Client: How does an antibody grip a site where a small hydrophobic patch lies among acidic and basic side chains? The target is a bacterial DUF5659 domain-containing protein: MENKNHTPEDYKYIPLDDPAFVFTTYDLGCSAALLCGGFELLSLNKENPHKSLFVFRRADGIDDVVDLYWSDRLEVKARSFFDSIKALKNRLYSSD

The starting Fv, numbered sequentially along each chain, is: VH: QITLKESGPTLVKPTQTLTLTCTFSGFSFVFPGESLSWIRQPPGKALEWLASIDLDGDKDYNPSLKSRLTVTKDTSKNQVVLTMTNMDPVDTATYYCARDFGKVIFYWGQGTLVTVSS VL: DIQMTQSPSSLSTSVGDRVTITCRASQDINKYLAWYQQKPGKAPKLLIYDASTLKSGVASRFSGSGSGTDFTFTISSLQPEDVATYFCQQDKSDPLTFGQGTKLEIK

The predicted pose of the binder on its target:
Amino acid sequence: MENKNHTPEDYKYIPLDDPAFVFTTYDLGCSAALLCGGFELLSLNKENPHKSLFVFRRADGIDDVVDLYWSDRLEVKARSFFDSIKALKNRLYSSD
Amino acid sequence: QITLKESGPTLVKPTQTLTLTCTFSGFSFVFPGESLSWIRQPPGKALEWLASIDLDGDKDYNPSLKSRLTVTKDTSKNQVVLTMTNMDPVDTATYYCARDFGKVIFYWGQGTLVTVSS
Amino acid sequence: DIQMTQSPSSLSTSVGDRVTITCRASQDINKYLAWYQQKPGKAPKLLIYDASTLKSGVASRFSGSGSGTDFTFTISSLQPEDVATYFCQQDKSDPLTFGQGTKLEIK
């Protein structure tokens, strides 16, 4: 199963507030890097009116990609990263 | 779950060619800086890097062993293959398959001991 | 090739002690230095990369420092499960090269 284009409602049975089952971040770039790695975005938590929380399914290897992103060691294909940023921005600013 | 598993012969005679296969699962090559590497460790000795192959199929070899080594991959089978010619007893070692990002090794297989003797 | 020289080659100390291992590169490798732990009969495990960046899931008692040619690995308070051989590795240039290792034991 491809992780691309999954929506959060496909996995509504996952405890979205349990860090054993999800990884969360407010960072758009980190989230785009995870999408490039094939990790699954489950939902956006918009309870904070000033910033949205990206909620990812925890899968083996996710923490290492996050580490590589923040240490500036992660390489990505430029168009894939840009497309991921666009997709995430569309989710952030959509009324749906 | 990410796994790397080395397979191949455990005993090889001097002058024979060693072929080792690394079968990987739980990831697909998706990042340009990602490689699979072969690394060996003689009993009680330091680790020695042998070869790497990246997402695009670009290969790097340890210059001291380059004439004896070939690395290839088949991503449709999730396999990387190392061939090492003209084996000698000094080549007795545990051979590891490893996954690296920018030459920093984040994941290691369990390794396979290869003994070279007559 | 960049030679990596570790010291000491072996070390015996007590639980709770501070452990310091050094690694020297034969030429400038900037921050491109990793530390691995290898327990007997097991594959190495990455602890630290980029000289000082702790890999996720690694205990905070492990730390690294240095740049250029001189690097230090520290265990702030030795635990029984830290008995292992520790290796440095440079990733500045090919071929990747490893230190000869430091065998750490408990008195």
């Amino acid at each position: 199963m491809e992780n691309k284009n999954h929506t959060p409602e496909d996995y509504k049975y996952i405890p979205l507030d349990d860090p054993a089952f999800v990884f969360t971040t407010y960072d758009l770039g980190c989230s785009a890097a995870l999408l490039c790695g094939g990790f699954e975005l489950l939902s956006l938590n918009k309870e904070n009116p000033h910033k949205s929380l990206f909620v990812f399914r925890r899968a083996d290897g996710i923490d290492d990609v996050v580490d590589l992103y923040w240490s500036d060691r992660l390489e990505v294909k430029a168009r894939s990263f840009f497309d991921s940023i666009k997709a995430l921005k569309n989710r952030l600013y959509s009324s749906d | 779950q990410i796994t790397l598993k080395e397979s191949g012969p455990t005993l090889v005679k001097p002058t024979q060619t060693l072929t080792l296969t690394c079968t990987f699962s739980g990831f697909s090559f998706v990042f340009p800086g990602e490689s699979l590497s072969w690394i060996r460790q003689p009993p009680g000795k330091a680790l020695e890097w042998l070869a790497s192959i990246d997402l695009d199929g670009d290969k790097d070899y340890n210059p001291s062993l380059k004439s004896r080594l070939t690395v290839t991959k088949d991503t449709s089978k999730n396999q990387v293959v190392l061939t090492m010619t003209n084996m000698d007893p000094v080549d007795t070692a545990t051979y590891y398959c490893a996954r690296d990002f920018g030459k920093v090794i984040f994941y290691w297989g369990q390794g396979t001991l290869v003994t070279v003797s007559s | 090739d960049i030679q990596m020289t570790q010291s000491p080659s072996s070390l015996s100390t007590s639980v709770g002690d501070r452990v310091t291992i050094t690694c020297r590169a034969s030429q400038d490798i900037n921050k491109y230095l990793a530390w691995y732990q290898q327990k007997p009969g097991k594959a190495p495990k990455l602890l630290i990369y980029d000289a000082s960046t702790l890999k996720s899931g690694v205990a905070s008692r492990f730390s690294g420092s240095g740049s250029g040619t001189d690097f230090t690995f520290t265990i702030s308070s030795l635990q029984p499960e830290d008995v292992a051989t520790y290796f440095c590795q440079q990733d500045k240039s090919d071929p990747l090269t490893f230190g000869q290792g430091t065998k750490l034991e408990i008195k």

Consultant: It must cover the patch while giving nearby charges partners to replace water. Initially, heavy Phe31 lies against the target's Cys36, Gly37, Val65, Leu74 and Val76, while light-chain salt bridges reach target Asp64 and Arg73. All structures and outcomes here are computed predictions, not measurements.

Client: What about aspartate in place of heavy Pro32, lysine in place of heavy Tyr107 and tyrosine in place of light Lys55?

Consultant: That variant comes out far behind in the prediction. It has no reliable pose, but it removes two partners of target Asp64, the hydrogen-bonding tyrosine and the salt-bridging lysine. The new aspartate might also repel target Glu75.

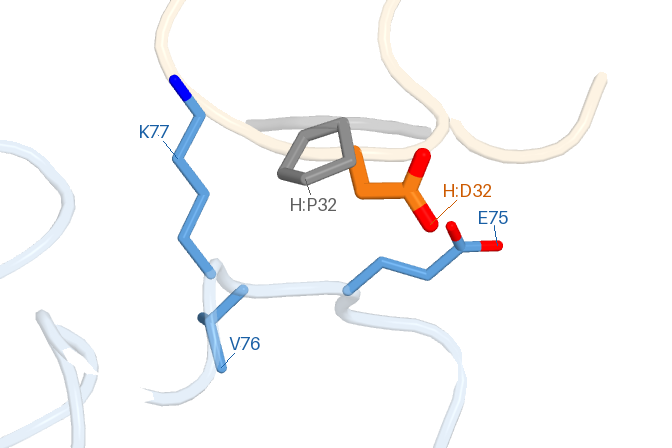
Aspartate in place of heavy Pro32, overlaid on the earlier pose, with the old side chain gray, the new orange, and target Glu75, Val76 and Lys77 blue. Here and below, any dashes link polar atoms that lie close in one sampled model; a bond that most other predictions lack is treated as absent in the text.

Client: And alanine in place of both heavy Pro32 and Phe106, with tyrosine in place of heavy Asp60?

Consultant: By the model, it is far less likely to bind. Its placement is uncertain. Alanines probably sacrifice proline's packing against target residues 75 to 77 and phenylalanine's against target Asp64 and Leu68.

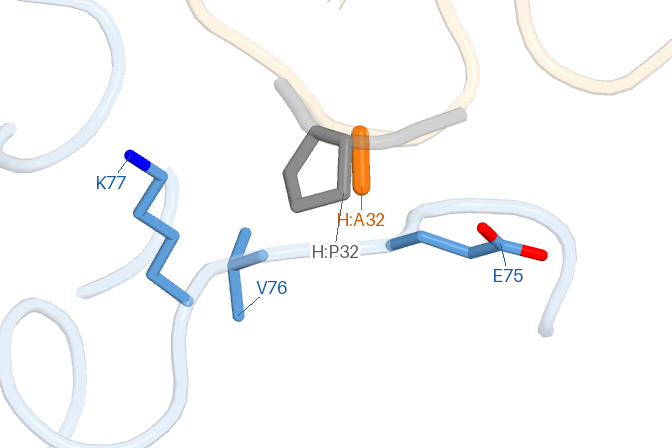
Alanine in place of heavy Pro32, beside target Glu75, Val76 and Lys77.

Client: Serine in place of heavy Gly33, with glutamate in place of both light Asp50 and Ser56?

Consultant: These mutations are predicted to destabilize the complex greatly. No dependable pose emerges. The backbone of light Ser56 hydrogen-bonds to target Asp67, so glutamate there may bring like charges together.

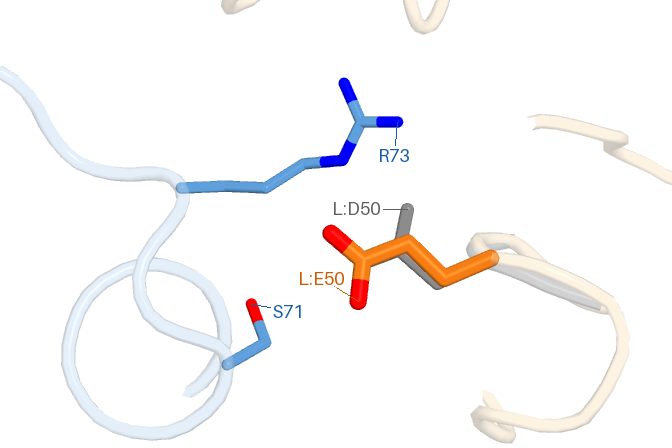
Glutamate in place of light Asp50, overlaid on the earlier pose near target Ser71 and Arg73.

Client: In the heavy chain, phenylalanine in place of Val30, tyrosine in place of Phe31 and tryptophan in place of Phe101?

Consultant: The prediction puts it far behind, without settling on a pose. All three side chains grow, perhaps crowding the surfaces around target Gly37 and Leu68.

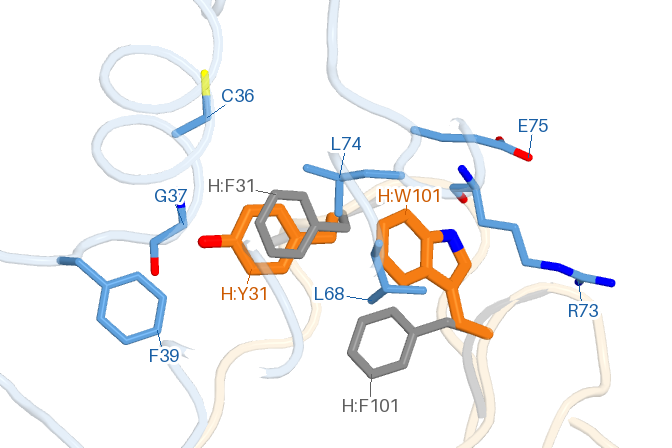
Tyrosine in place of heavy Phe31 and tryptophan in place of heavy Phe101, overlaid on the earlier pose near target Cys36, Gly37, Leu68 and Leu74.

Client: In the light chain, tryptophan in place of Tyr49, arginine in place of Lys55 and leucine in place of Asp94?

Consultant: This comes out ahead in the prediction and becomes the working design. At framework position 49, tryptophan gives up a hydrogen bond to the target's Asp67 backbone but covers target Asp67 and Leu68 as well as Ser71 and Arg73. Arginine keeps the bridge to target Asp64, and leucine makes no lasting contact. Light Tyr32 replaces heavy Val104 against target Arg73. The broader ring plausibly helps, though no mutation is isolated.

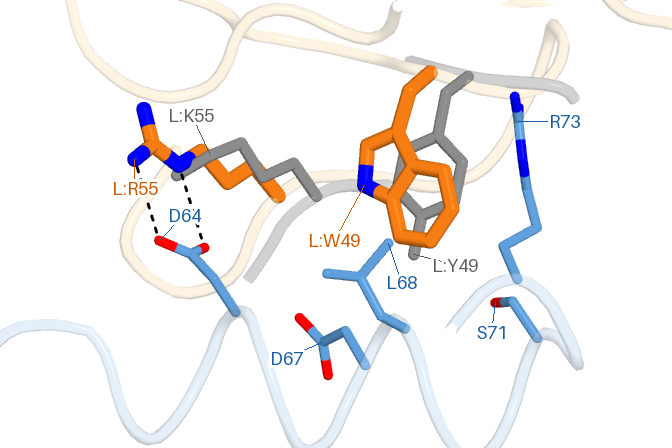
Tryptophan in place of light Tyr49 and arginine in place of light Lys55, with target Asp64, Asp67, Leu68, Ser71 and Arg73.

Client: What about arginine in place of heavy Lys103, tryptophan in place of light Tyr32 and glutamate in place of light Asp50?

Consultant: It is less likely to bind than the working design, by the model. Both light positions keep their interactions with target Arg73, and heavy 103 still has no steady partner, so the contacts don't explain the decline.

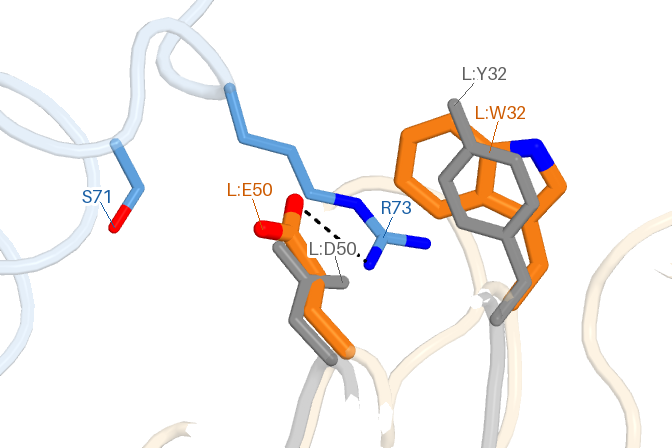
Glutamate in place of light Asp50 and tryptophan in place of light Tyr32, near target Ser71 and Arg73.

Client: Methionine in place of heavy Phe31, aspartate in place of light Tyr32 and glutamine in place of light Asp91?

Consultant: Together they are predicted to destabilize the complex. Methionine retains target Gly37 and Leu74 but loses Cys36, Val65 and Val76. Target Arg73 gains a salt bridge from light 32 and loses one from light 91, an exchange that apparently cannot offset the thinner packing.

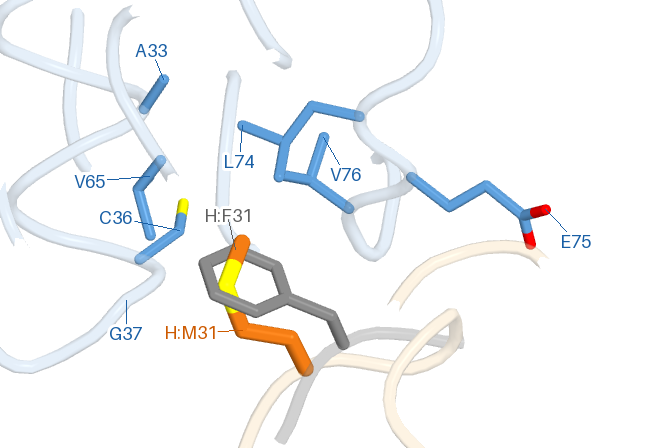
Methionine in place of heavy Phe31, among target Cys36, Gly37, Val65, Leu74 and Val76.

Client: Tryptophan in place of heavy Val30, arginine in place of heavy Phe106 and glutamate in place of light Asp91?

Consultant: It falls far behind in the prediction. Tryptophan loses valine's contact with target Gly37, though heavy Phe29 takes it up. Arginine adds a bridge to target Asp64, and glutamate keeps the one to target Arg73. These contacts hardly explain the drop; burying charge beside target Leu68 may be costly.

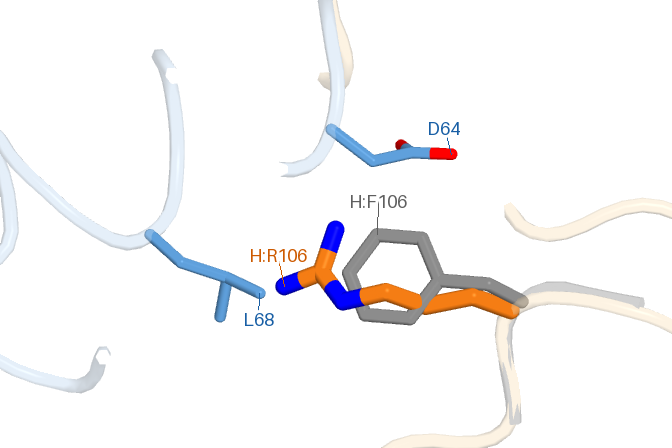
Arginine in place of heavy Phe106, near target Asp64 and Leu68, with the old binder overlaid on the new pose.

Client: Lysine in place of both heavy Gly33 and light Arg55, with glutamate in place of light Asp50?

Consultant: The model makes binding less likely. Heavy Lys33 rests against target Glu75, which glycine only grazes, and the bridges to target Asp64 and Arg73 survive. The cause is unclear, but keeping a charge need not preserve its geometry.

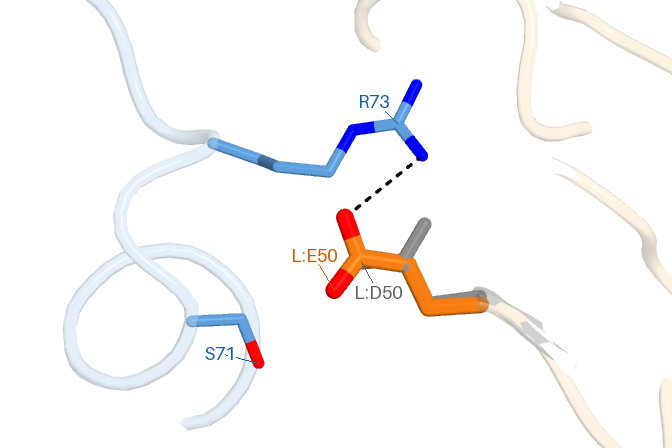
Glutamate in place of light Asp50, beside target Ser71 and Arg73.

Client: In the heavy chain, tyrosine in place of Phe31, phenylalanine in place of Leu55 and glutamate in place of Gly102?

Consultant: Strong destabilization is predicted, with no trustworthy pose. In the working design, Leu55 only brushes target Lys77, and Gly102 bonds to target Arg73 through its backbone. Tyrosine's hydroxyl may suit the hydrophobic patch poorly, though either companion could contribute.

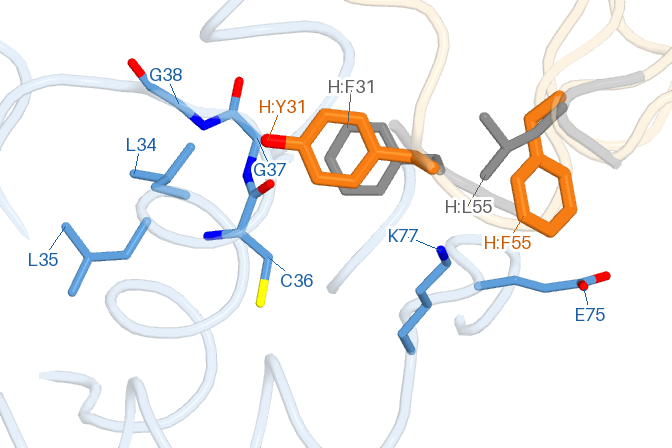
Tyrosine in place of heavy Phe31 and phenylalanine in place of heavy Leu55, overlaid on the earlier pose near target Cys36, Gly37, Glu75 and Lys77.

Client: Also in the heavy chain, proline in place of Ser28, aspartate in place of Gly102 and leucine in place of Phe106?

Consultant: This variant is more likely to bind, by the model, and all three mutations join the working design. In CDR-H3, Asp102 keeps the backbone hydrogen bond and adds packing and a salt bridge with target Arg73, which may outweigh its closeness to target Glu75. Leucine still meets target Asp64 and Leu68, while proline has no steady contact.

Heavy Val104 now touches target Leu68 and Arg73, and light Trp49 hydrogen-bonds to target Ser71. Packing is lost between heavy Pro32 and target Lys77, and between light Asp50 and target Arg73.

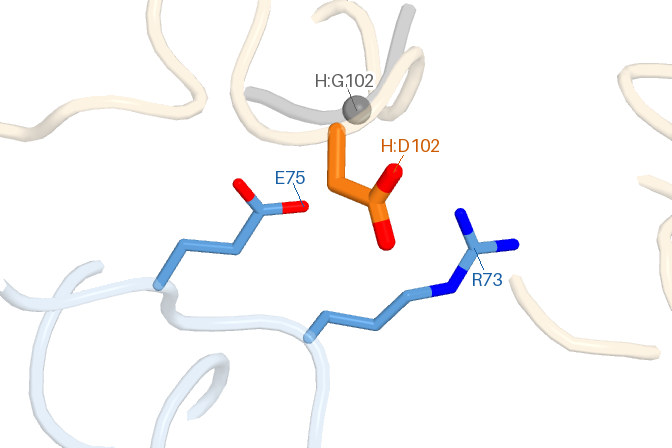
Aspartate in place of heavy Gly102, with target Arg73 and Glu75.

Client: What about leucine in place of heavy Val30, glutamate in place of heavy Pro32 and tyrosine in place of heavy Phe101?

Consultant: That comes out far behind in the prediction. Glutamate gains a backbone hydrogen bond to target Glu75, leucine meets target Gly37 and tyrosine keeps target Leu68. However, the antibody shifts, and heavy Leu106 and Tyr107 lose their packing against target Leu68 and Asp64 respectively, probably outweighing the local gains.

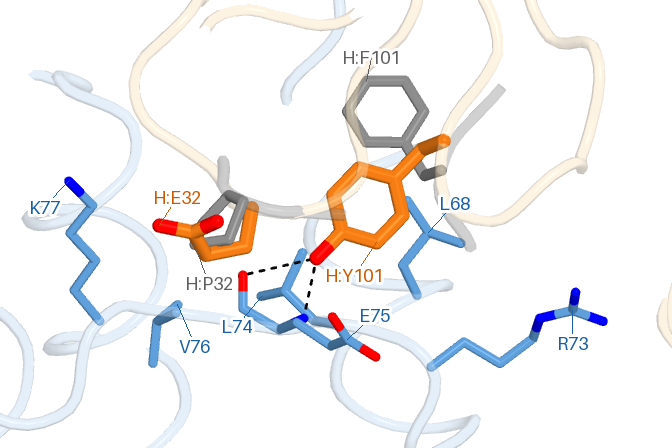
Glutamate in place of heavy Pro32 and tyrosine in place of heavy Phe101, near target Leu68, Glu75 and Lys77.

Client: Glycine in place of heavy Phe27, tryptophan in place of heavy Asp102 and leucine in place of light Asp91?

Consultant: Binding becomes far less likely, by the model. Both replaced aspartates forfeit their bridges to target Arg73, and tryptophan's new contact with target Glu75 seems poor compensation. Heavy 27 has no steady target contact either way, but glycine could loosen CDR-H1.

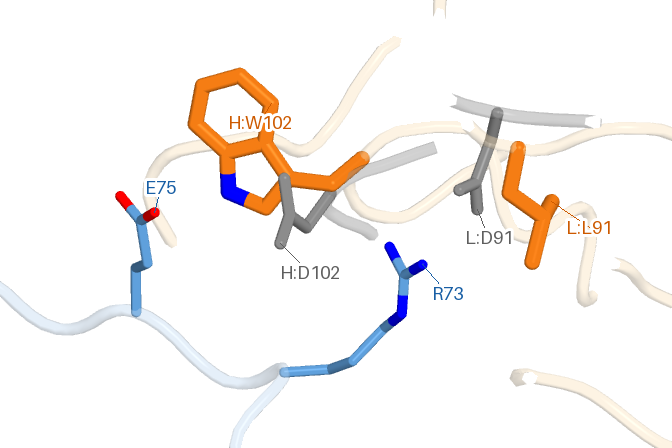
Tryptophan in place of heavy Asp102 and leucine in place of light Asp91, beside target Arg73 and Glu75.

Client: Isoleucine in place of both heavy Asp102 and light Arg55, with arginine in place of heavy Tyr107?

Consultant: They are predicted to destabilize the complex severely. The pose is unresolved, but isoleucines cannot supply the salt bridges to target Arg73 and Asp64, and the latter also loses its tyrosine partner.

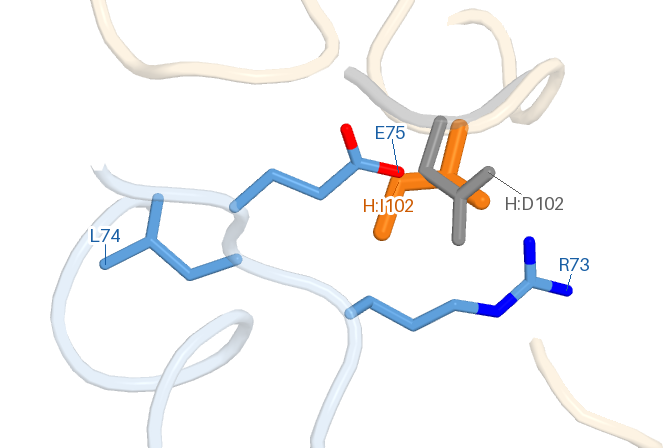
Isoleucine in place of heavy Asp102, overlaid on the earlier pose near target Arg73, Leu74 and Glu75.

Client: Methionine in place of heavy Phe31, glutamate in place of heavy Tyr107 and isoleucine in place of light Leu54?

Consultant: The prediction leaves it far behind, with no convincing placement. Light Leu54 only skims target Asp67, so likelier causes are losing the ring on the hydrophobic patch and setting an acid beside target Asp64.

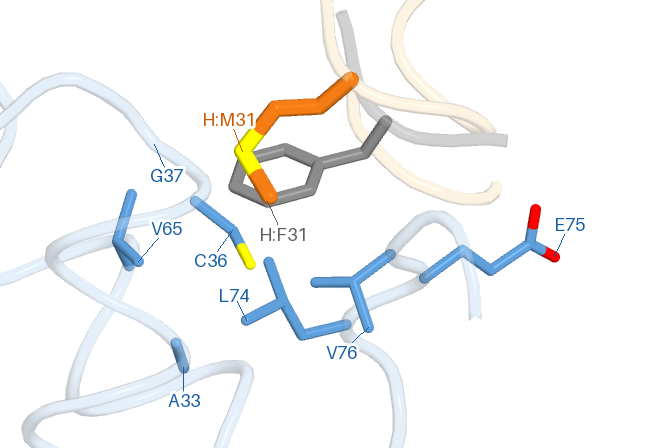
Methionine in place of heavy Phe31, with target Cys36, Gly37, Val65, Leu74 and Val76.

Client: In the heavy chain, alanine in place of Pro32 and lysine in place of both Gly33 and Tyr107?

Consultant: By the model, this is far less likely to bind. Target Glu75 gains a backbone hydrogen bond from Ala32 and a bridge from Lys33, and heavy Asp56 pairs with target Lys77. Yet position 107 lets go of target Asp64, and contacts with target Leu68, Ser71 and Arg73 thin out. The added charge pairs apparently cannot cover those losses.

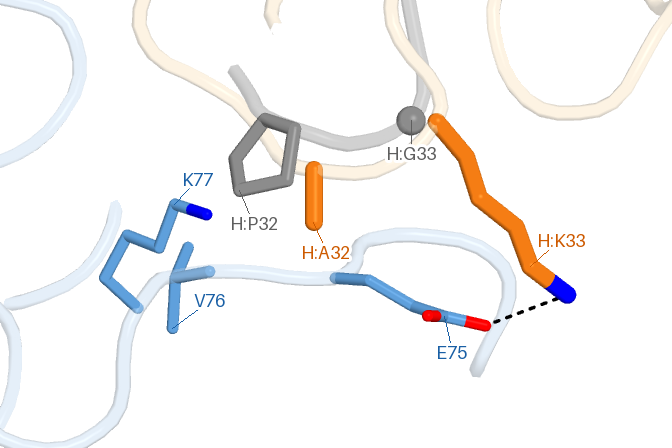
Alanine in place of heavy Pro32 and lysine in place of heavy Gly33, near target Glu75, Val76 and Lys77.

Client: Which design is best overall?

Consultant: The one carrying heavy Pro28, Asp102 and Leu106 with light Trp49, Arg55 and Leu94. It comes out far ahead of the start in the prediction, with moderate confidence in its interface. Its sequence is: VH: QITLKESGPTLVKPTQTLTLTCTFSGFPFVFPGESLSWIRQPPGKALEWLASIDLDGDKDYNPSLKSRLTVTKDTSKNQVVLTMTNMDPVDTATYYCARDFDKVILYWGQGTLVTVSS VL: DIQMTQSPSSLSTSVGDRVTITCRASQDINKYLAWYQQKPGKAPKLLIWDASTLRSGVASRFSGSGSGTDFTFTISSLQPEDVATYFCQQDKSLPLTFGQGTKLEIK

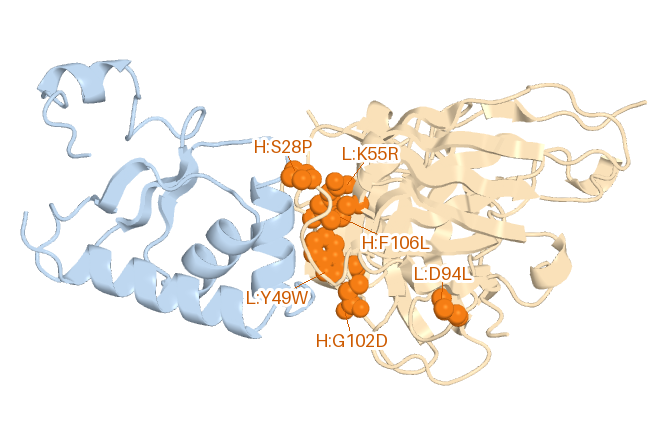
The final complex, with the target pale blue, the binder pale orange and side chains differing from the start as orange spheres.

Client: So what does this target want from a binder?

Consultant: The mutations come in groups, so individual preferences are inferred. The predictions favor phenylalanine at heavy 31 on the hydrophobic patch, with proline beside it. They favor surrounding target Arg73 with aspartates at heavy 102, light 50 and light 91, and meeting target Asp64 with heavy Tyr107 and a positive side chain at light 55. Nonpolar heavy Phe101, Val104 and Leu106 cover target Leu68, while the broad ring of light Trp49 lies against target Asp67 and Ser71.

They disfavor variants that strip those charge partners, put charge at heavy 106 or 107, replace heavy Phe31 or Pro32, enlarge heavy 30 or 101, or lengthen the aspartates to glutamate. An extra salt bridge appears worthwhile only when it suits the packing around it.